# Charge and packing in a minibinder for an EVE domain

A surface that mixes charged and nonpolar groups poses an awkward problem: a binder must displace water from the nonpolar parts without stranding the charges beside them. The target here, an EVE domain-containing protein from Eubacteriales, presents such a site, largely helical, where aspartates, glutamates and lysines lie among tyrosines, a leucine and a methionine. Every structure and binding outcome described here is computed, not measured.

Target sequence: MRKFLTPFNINKYDAISAYNSLDEIDWTIRTKMKVGDEVYFYCSNPIQKVLMKGVVTKAEVTFDEMIDDSKFYKNEKDVKVDNGRNYIRIKILNIYSKDKSDLLTFEYLKDNGLKGYIQSAQMLDKNKELYDYINKVDNM

Starting minibinder, 82 residues: MTRAELLAELERLDAQIAPNVPELRRLWADDPAGRERVERIERQRERTRAGLPGMNKQKLREFIELNEFLLDQTRRAIAEAQ

This is the structural model for those sequences.
């Protein structure tokens, strides 16, 4: 089972409210993923911590198949449009409590193996130190 | 457990981690990634100590688990380096 760490911008798309309302969301992640891959969602500025965990339920979702989440976008211009891209369907598994997410801040991730910044999806399987840390906090 | 008992357990675990740090520093002396990892371990230990006054019992229980993890990680790292 592969695990990924991927950023989202809460100022553009309120993924927290979206996953409180929807069981599955279709993401514009460019990294190839497979059904069963687990995804840790890192909220970028200003929050700067992992807030949620999900699992891929469909790897190639077309615009016509996608779940309507338009109301969770902050600006209408950022709503998904048909541009020929496929999406990745990810079902929510956990929305972390404050106490747990406070152990998954950028600072804690950096001190536990994260290299550089989180600007796109990255495979955790290639970073054993970070993989082990995130797994530990997730399972606490 | 009381808050005082949780603090004592957290400190007991930290005391077991403490001697592993100089040992890893010695074992990883010629490994730049290892030296950086030692510094990160010390920074995390310091952050925990600095934060203790503000931790409620729930947070203390979580940091006990985190210290158990760090202890295990340092023990495994020493075993692998020998």
């Amino acid at each position: 089972m592969r695990k990924f760490l991927t950023p989202f911008n809460i100022n553009k798309y309120d993924a927290i409210s979206a996953y409180n309302s929807l069981d599955e969301i279709d993401w514009t992640i460019r990294t190839k993923m497979k059904v069963g891959d687990e995804v840790y969602f890192y909220c970028s500025n200003p929050i700067q911590k992992v807030l949620m965990k999900g699992v891929v339920t469909k790897a190639e979702v077309t615009f016509d198949e996608m779940i309507d989440d338009s109301k969770f976008y902050k600006n209408e211009k950022d709503v998904k449009v048909d541009n020929g891209r496929n999406y990745i369907r990810i079902k929510i598994l956990n929305i972390y409590s404050k106490d747990k997410s406070d152990l998954l801040t950028f600072e804690y991730l950096k001190d536990n193996g994260l290299k550089g910044y989180i600007q796109s999806a990255q495979m955790l399987d290639k970073n054993k130190e970070l993989y082990d840390y995130i797994n530990k906090v997730d399972n606490m | 457990m009381t808050r005082a008992e949780l603090l004592a357990e957290l400190e007991r675990l930290d005391a077991q981690i403490a001697p592993n740090v100089p040992e890893l520093r010695r074992l990883w002396a010629d490994d730049p990634a290892g030296r950086e990892r030692v510094e990160r371990i010390e920074r995390q230990r310091e952050r925990t100590r600095a934060g203790l006054p503000g931790m409620n019992k729930q947070k203390l229980r979580e940091f006990i688990e985190l210290n158990e993890f760090l202890l295990d990680q340092t023990r495994r790292a020493i075993a692998e380096a020998q």

On binder helix 2, R37, R40, R43 and R47 face the target acids E107, D111 and E129, while Q44 hydrogen-bonds to target N112. On helix 3, F63, L66 and F69 cover a patch that includes target L103, Y108 and Y133. Each step modifies the best design so far, called the reference, and is judged against it.

## 1. Q44S, F69M and Q73L

In the Q44S/F69M/Q73L variant, predicted recognition of the target is far poorer. Binder Q44 originally reaches target N112, F69 rests against D132, Y133 and K136, and Q73 grazes D132. Serine may be too short for the hydrogen bond, and methionine lacks a flat ring, but no reliable arrangement of the complex emerges to test either idea. The starting design remains the reference.

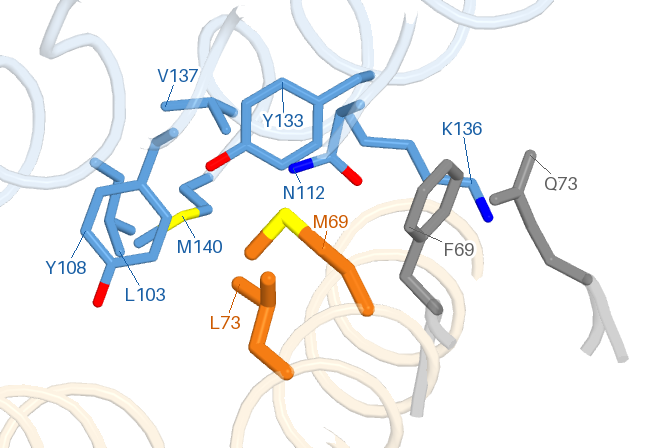
F69M and Q73L near target Y133, K136 and V137, with old side chains gray, new ones orange and target residues blue. The close-ups each come from a single predicted structure, whose polar contacts are dashed; the text counts only contacts that most of the models share.

## 2. R40W and F69N

The modelled interaction of the R40W/F69N variant loses much of the reference's strength. Binder R40 normally pairs with target E129 and hydrogen-bonds to the backbone of D111. Tryptophan cannot supply that charge, and asparagine offers target Y133 less surface than F69 does. Either loss could explain why this variant cannot be placed with confidence.

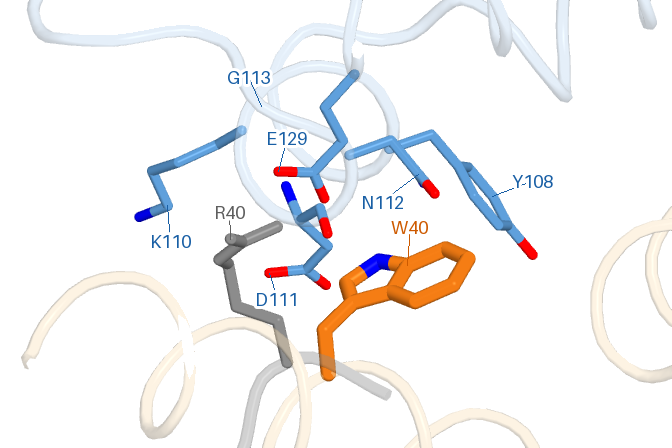
R40W superimposed on the reference pose, near target D111 and E129.

## 3. R40Q, R47K and K59G

The main point about R40Q, R47K and K59G is that together they greatly weaken predicted binding. In the reference, binder R40 pairs with target E129, R47 with E107 and D111, and K59 with D102. Only position 47 stays positive, so weaker attraction to these acids is a plausible cause, although the new geometry is uncertain.

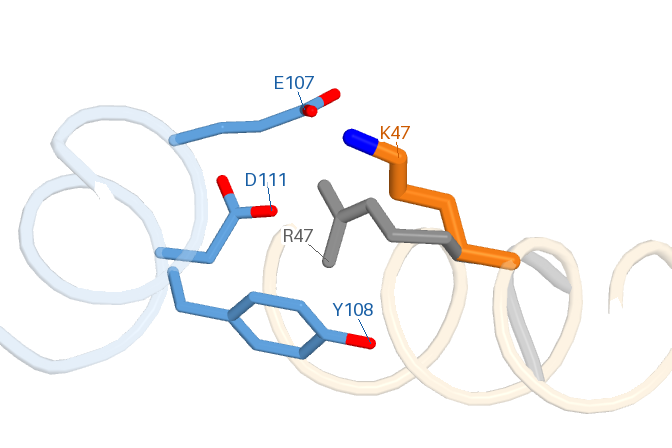
R47K overlaid on the reference pose beside target E107, Y108 and D111.

## 4. Q44R and E62L

The computed effect of Q44R with E62L is improved engagement of the target. Binder E62 holds a negative charge close to target D99. Leucine removes that charge, stays against D99 and M140, and also reaches L103, while binder L66 gains contact with M140. R44 keeps the hydrogen bond to target N112. Trading repulsion for nonpolar packing is a likely explanation, though the changes are not tested separately. Both enter the reference.

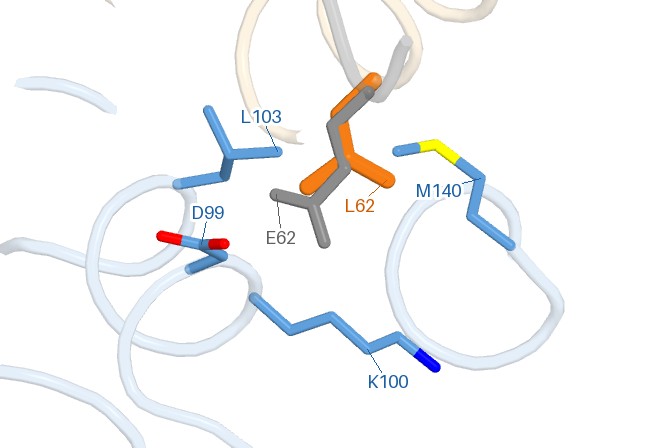
E62L among target D99, K100, L103 and M140.

## 5. L62V and L66Y

When L62V and L66Y are introduced, the predicted complex is far weaker. Both binder leucines touch target M140, and neither replacement does. Y66 instead meets target Y108 and Y133 and hydrogen-bonds to N112, while binder R47 loses its salt bridge to E107. The new contacts apparently fail to repay what is lost, and the step 4 design stands.

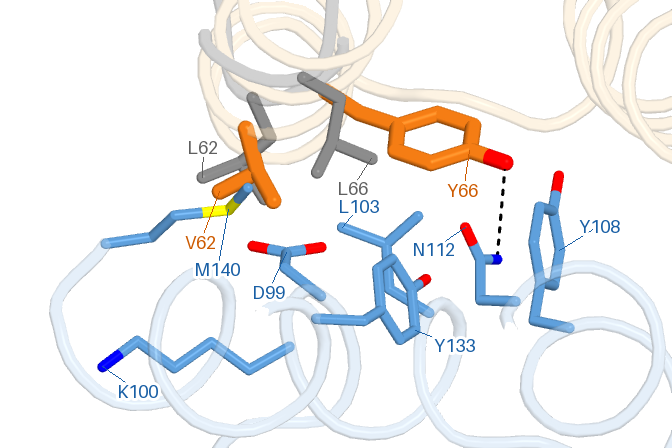
L66Y and L62V with target L103, Y108, N112, Y133 and M140.

## 6. L62V, F63Y and L66F

In the L62V/F63Y/L66F variant, recognition is expected to be much poorer. The original binder residues all gather around target L103, with the leucines also against M140 and F63 against Y108. Shrinking one side chain while enlarging its neighbours may spoil the fit, but there is no dependable model of the new contacts.

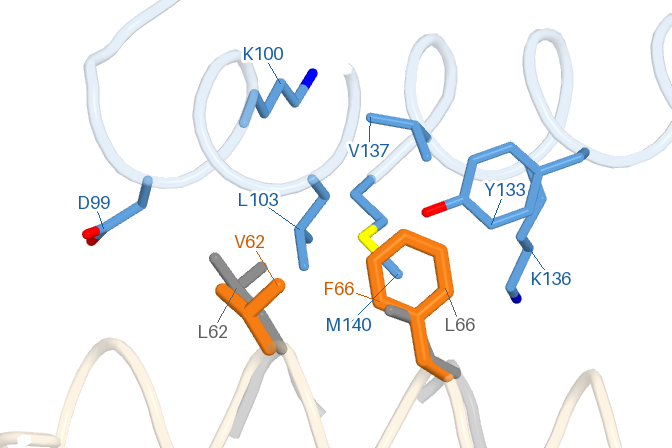
L66F and L62V near target L103, Y133 and M140.

## 7. R40P, Q58E and F69M

The interaction predicted for R40P/Q58E/F69M falls far below the reference in strength. Proline, which tends to disrupt helices, gives up the hold of binder R40 on target D111 and E129. M69 keeps only target K136 among the ring's former partners. The binder shifts: E58 meets target M140, whereas Q58 only brushed D99, but R37 separates from E129 and R44 loses its bond to N112.

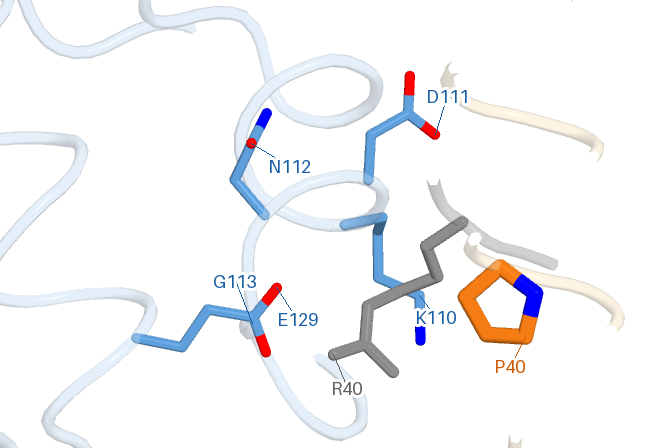
R40P beside target D111, N112 and E129.

## 8. E23V, E65V and I78V

What matters about E23V, E65V and I78V is that they sharply weaken the modelled interaction. Only binder E65 has steady target contacts beforehand, pairing with K136 and touching M140. Valine cannot form that salt bridge, and its branched side chain suits helices poorly at all three positions. With the variant's placement unresolved, interface and folding effects cannot be distinguished.

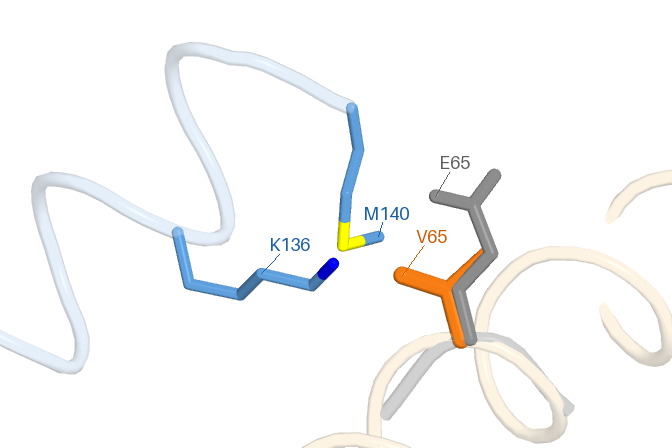
E65V superimposed on the reference pose, with target K136 and M140.

## 9. R44K, L62A and F69H

The effect of R44K, L62A and F69H is a large reduction in predicted engagement. Binder K44 preserves the hydrogen bond to target N112. However, A62 scarcely reaches target L103 and M140, and H69 keeps D132 and K136 but loses Y133. Thinner nonpolar packing along helix 3 seems the likeliest cause.

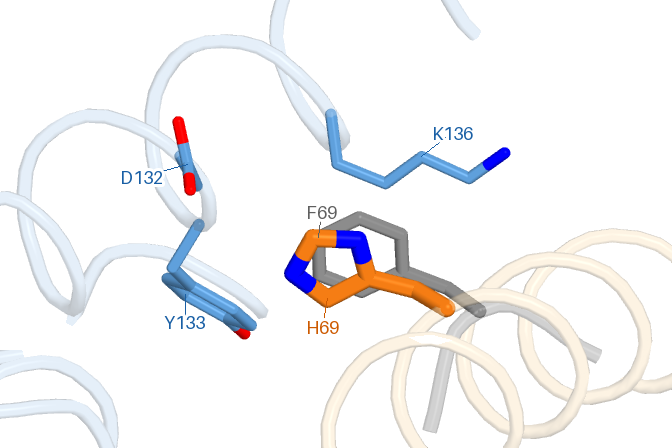
F69H with target D132, Y133 and K136.

## 10. R37K, L62Y and F69I

With R37K, L62Y and F69I in place, the computed complex is weaker. Binder K37 loses the arginine's salt bridge to target E129, and I69 touches K136 but no longer D132 or Y133. Y62 retains the leucine's partners and adds target K100, and binder T48 and N56 gain hydrogen bonds to Y108 and D99, respectively. These gains may cushion the loss, but the reference is unchanged.

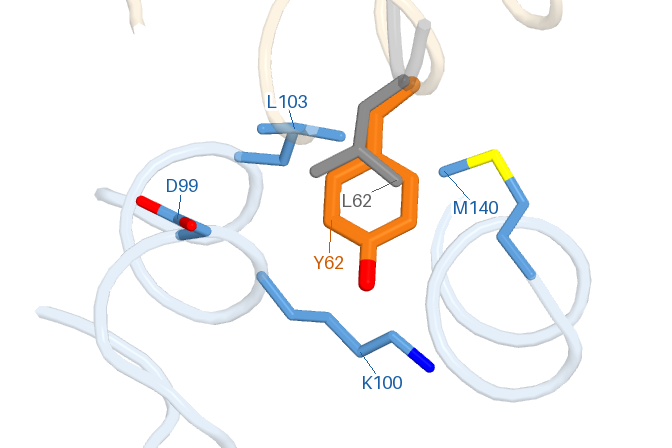
L62Y among target D99, K100, L103 and M140.

## 11. L62R and E65V

In the L62R/E65V variant, modelled recognition is far poorer. Binder R62 lies against target D99 without forming a salt bridge and gives up M140. V65 still touches M140 but cannot pair with K136. Salt bridges from binder R43 to target D111 and from K59 to D102 also disappear. Placing opposite charges near each other does not guarantee an ion pair.

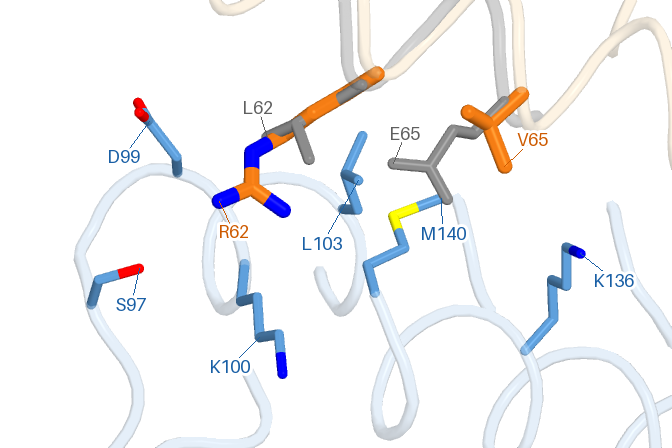
L62R and E65V near target D99, L103, K136 and M140.

## 12. R44Q, T48V and E65Q

The R44Q/T48V/E65Q variant gains predicted strength over the reference. Binder V48 settles against target Y108, where threonine had no lasting contact. The restored Q44 maintains the hydrogen bond to N112 and also touches Y108 and D111. Q65 stays on target M140 without the salt bridge to K136, so that pairing appears dispensable here. Fuller coverage of the Y108 ring may account for the gain. All three changes are carried forward.

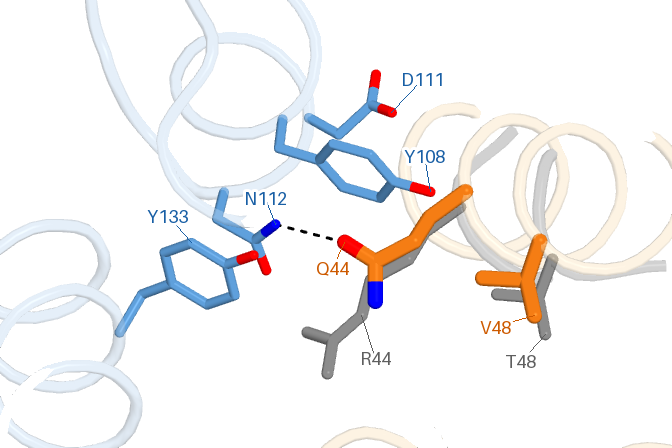
R44Q and T48V with target Y108, D111 and N112.

## 13. L10A, F63I and D72E

The thing to know about L10A, F63I and D72E is that they strengthen the computed interaction. Binder F63 lies against target L103 and Y108, whereas I63 only skims L103. Positions 10 and 72 have no steady target contact before or after. Binder L66 regains target M140, and K59 no longer sits near the like charge of K98, though it loses packing against D102. These contacts do not clearly explain the gain. The variant becomes the reference.

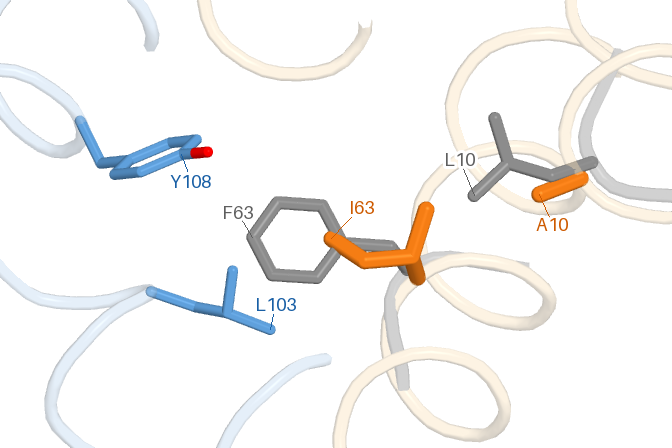
F63I and L10A, shown with target L103 and Y108.

## 14. K59Q, I63R and Q65S

Under K59Q, I63R and Q65S, predicted engagement is comparable to the reference. Binder Q59 exchanges the salt bridge to target D102 for a hydrogen bond to D99, R63 makes fuller contact with L103, and S65 stays against M140. These positions seem to accept varied polar side chains. With no clear gain, the step 13 design is retained.

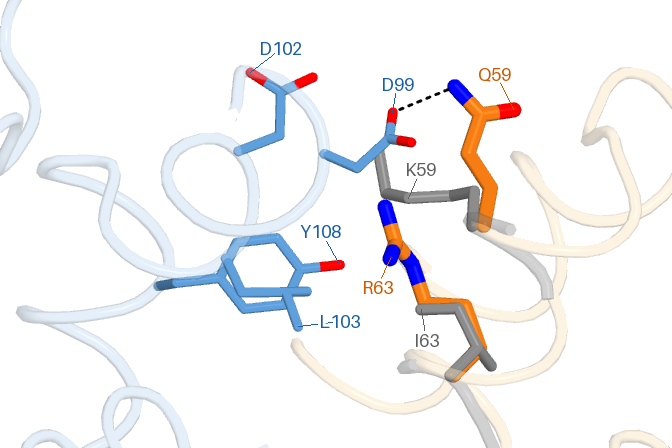
K59Q and I63R near target D99, D102 and L103.

## 15. R40E, R43Y and F69K

When R40E, R43Y and F69K are introduced, the complex is expected to be far weaker. Binder position 40 turns negative where it faced target D111 and E129, Y43 cannot form the arginine's salt bridge to D111, and position 69 turns positive beside target K136. Repulsion is a reasonable inference, though the model settles on no trustworthy orientation.

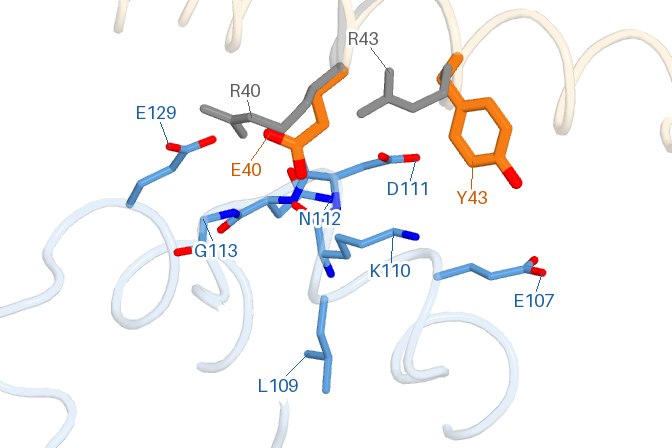
R40E and R43Y overlaid on the reference pose near target E107, D111 and E129.

## 16. R40M, L62T and F69W

In the R40M/L62T/F69W variant, computed recognition is much poorer. Methionine approaches the length of binder R40 but lacks its charge for target E129. Threonine offers M140 less nonpolar surface than leucine, and tryptophan may crowd target Y133 and K136. These remain conjectures, since the bound geometry is uncertain.

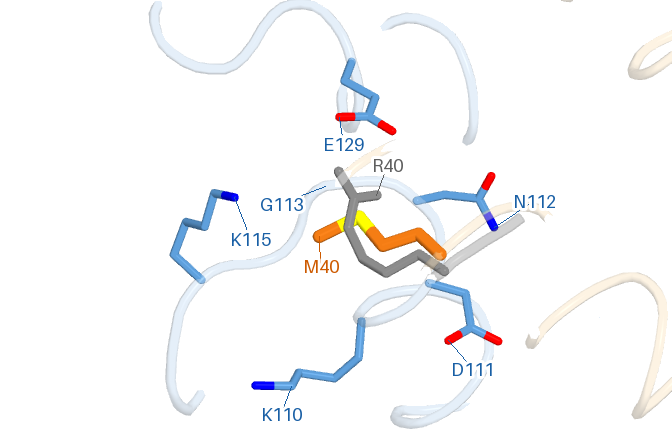
R40M beside target D111, G113 and E129.

## 17. R40Q, R43H and F69D

The R40Q/R43H/F69D variant loses a great deal of predicted binding strength. Glutamine and a mostly neutral histidine replace binder arginines that pair with target E129 and D111. Aspartate puts a negative charge where F69 rested against target D132 and Y133. Both charge pairing and packing probably suffer, and no convincing complex is obtained.

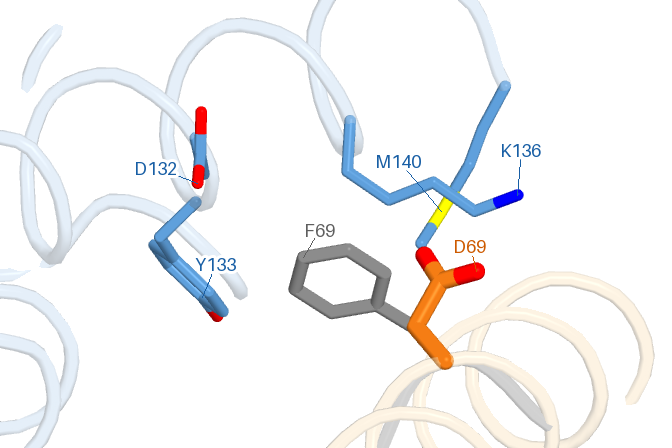
F69D superimposed on the reference pose, with target D132, Y133 and K136.

## 18. L62N, Q65L and F69I

The essential point about L62N, Q65L and F69I is that they greatly weaken the predicted interaction. In the reference, binder L62 and Q65 both touch target M140, and F69 covers Y133. Extra hydrocarbon at position 65 apparently cannot offset a polar residue at 62 and the missing ring at 69, although the new contacts cannot be assigned reliably. The changes are not kept.

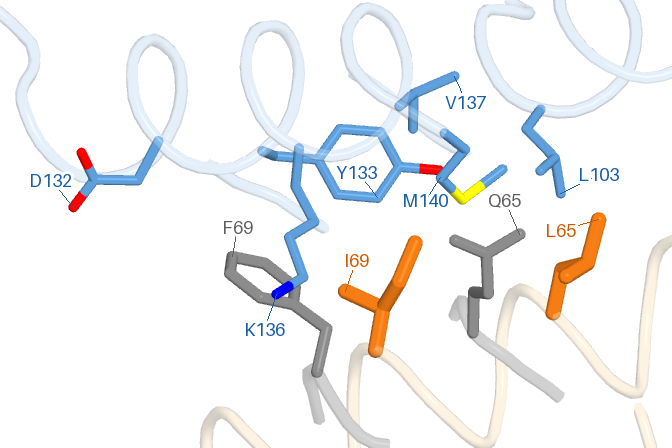
F69I and Q65L near target Y133, K136 and M140.

## What the target asks of a binder

The best design is that of step 13, which has a confidently modelled interface and is predicted to bind far better than the start. It carries L10A, T48V, E62L, F63I, E65Q and D72E, with position 44 back at glutamine.

Final sequence: MTRAELLAEAERLDAQIAPNVPELRRLWADDPAGRERVERIERQRERVRAGLPGMNKQKLRLIIQLNEFLLEQTRRAIAEAQ

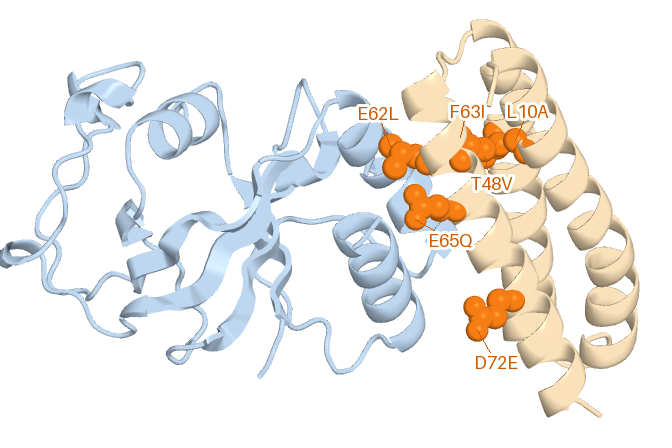
The final complex, with the target pale blue, the binder pale orange and side chains that differ from the start as orange spheres.

On binder helix 2, the predictions favor keeping arginines: R37 and R40 toward target E129, and R40, R43 and R47 toward D111. They also favor a side chain at 44 that can hydrogen-bond to target N112, and a small nonpolar one at 48 against Y108.

On helix 3, they favor leucines at 62 and 66 around target M140, and phenylalanine at 69 against D132, Y133 and K136. Binder positions 59, 63 and 65 appear more permissive, although valine or leucine at 65 occurs only in poorer variants.

The models argue against placing acids beside target D99, D111 or E129, shortening binder L62, or putting an aromatic ring at 66. Every variant that replaces R40 or F69 is predicted to bind less well. Because changes always come in groups, these preferences are inferred from recurring patterns, and together they describe a binder that meets the target's acids with arginines and its nonpolar patch with side chains of closely matched size.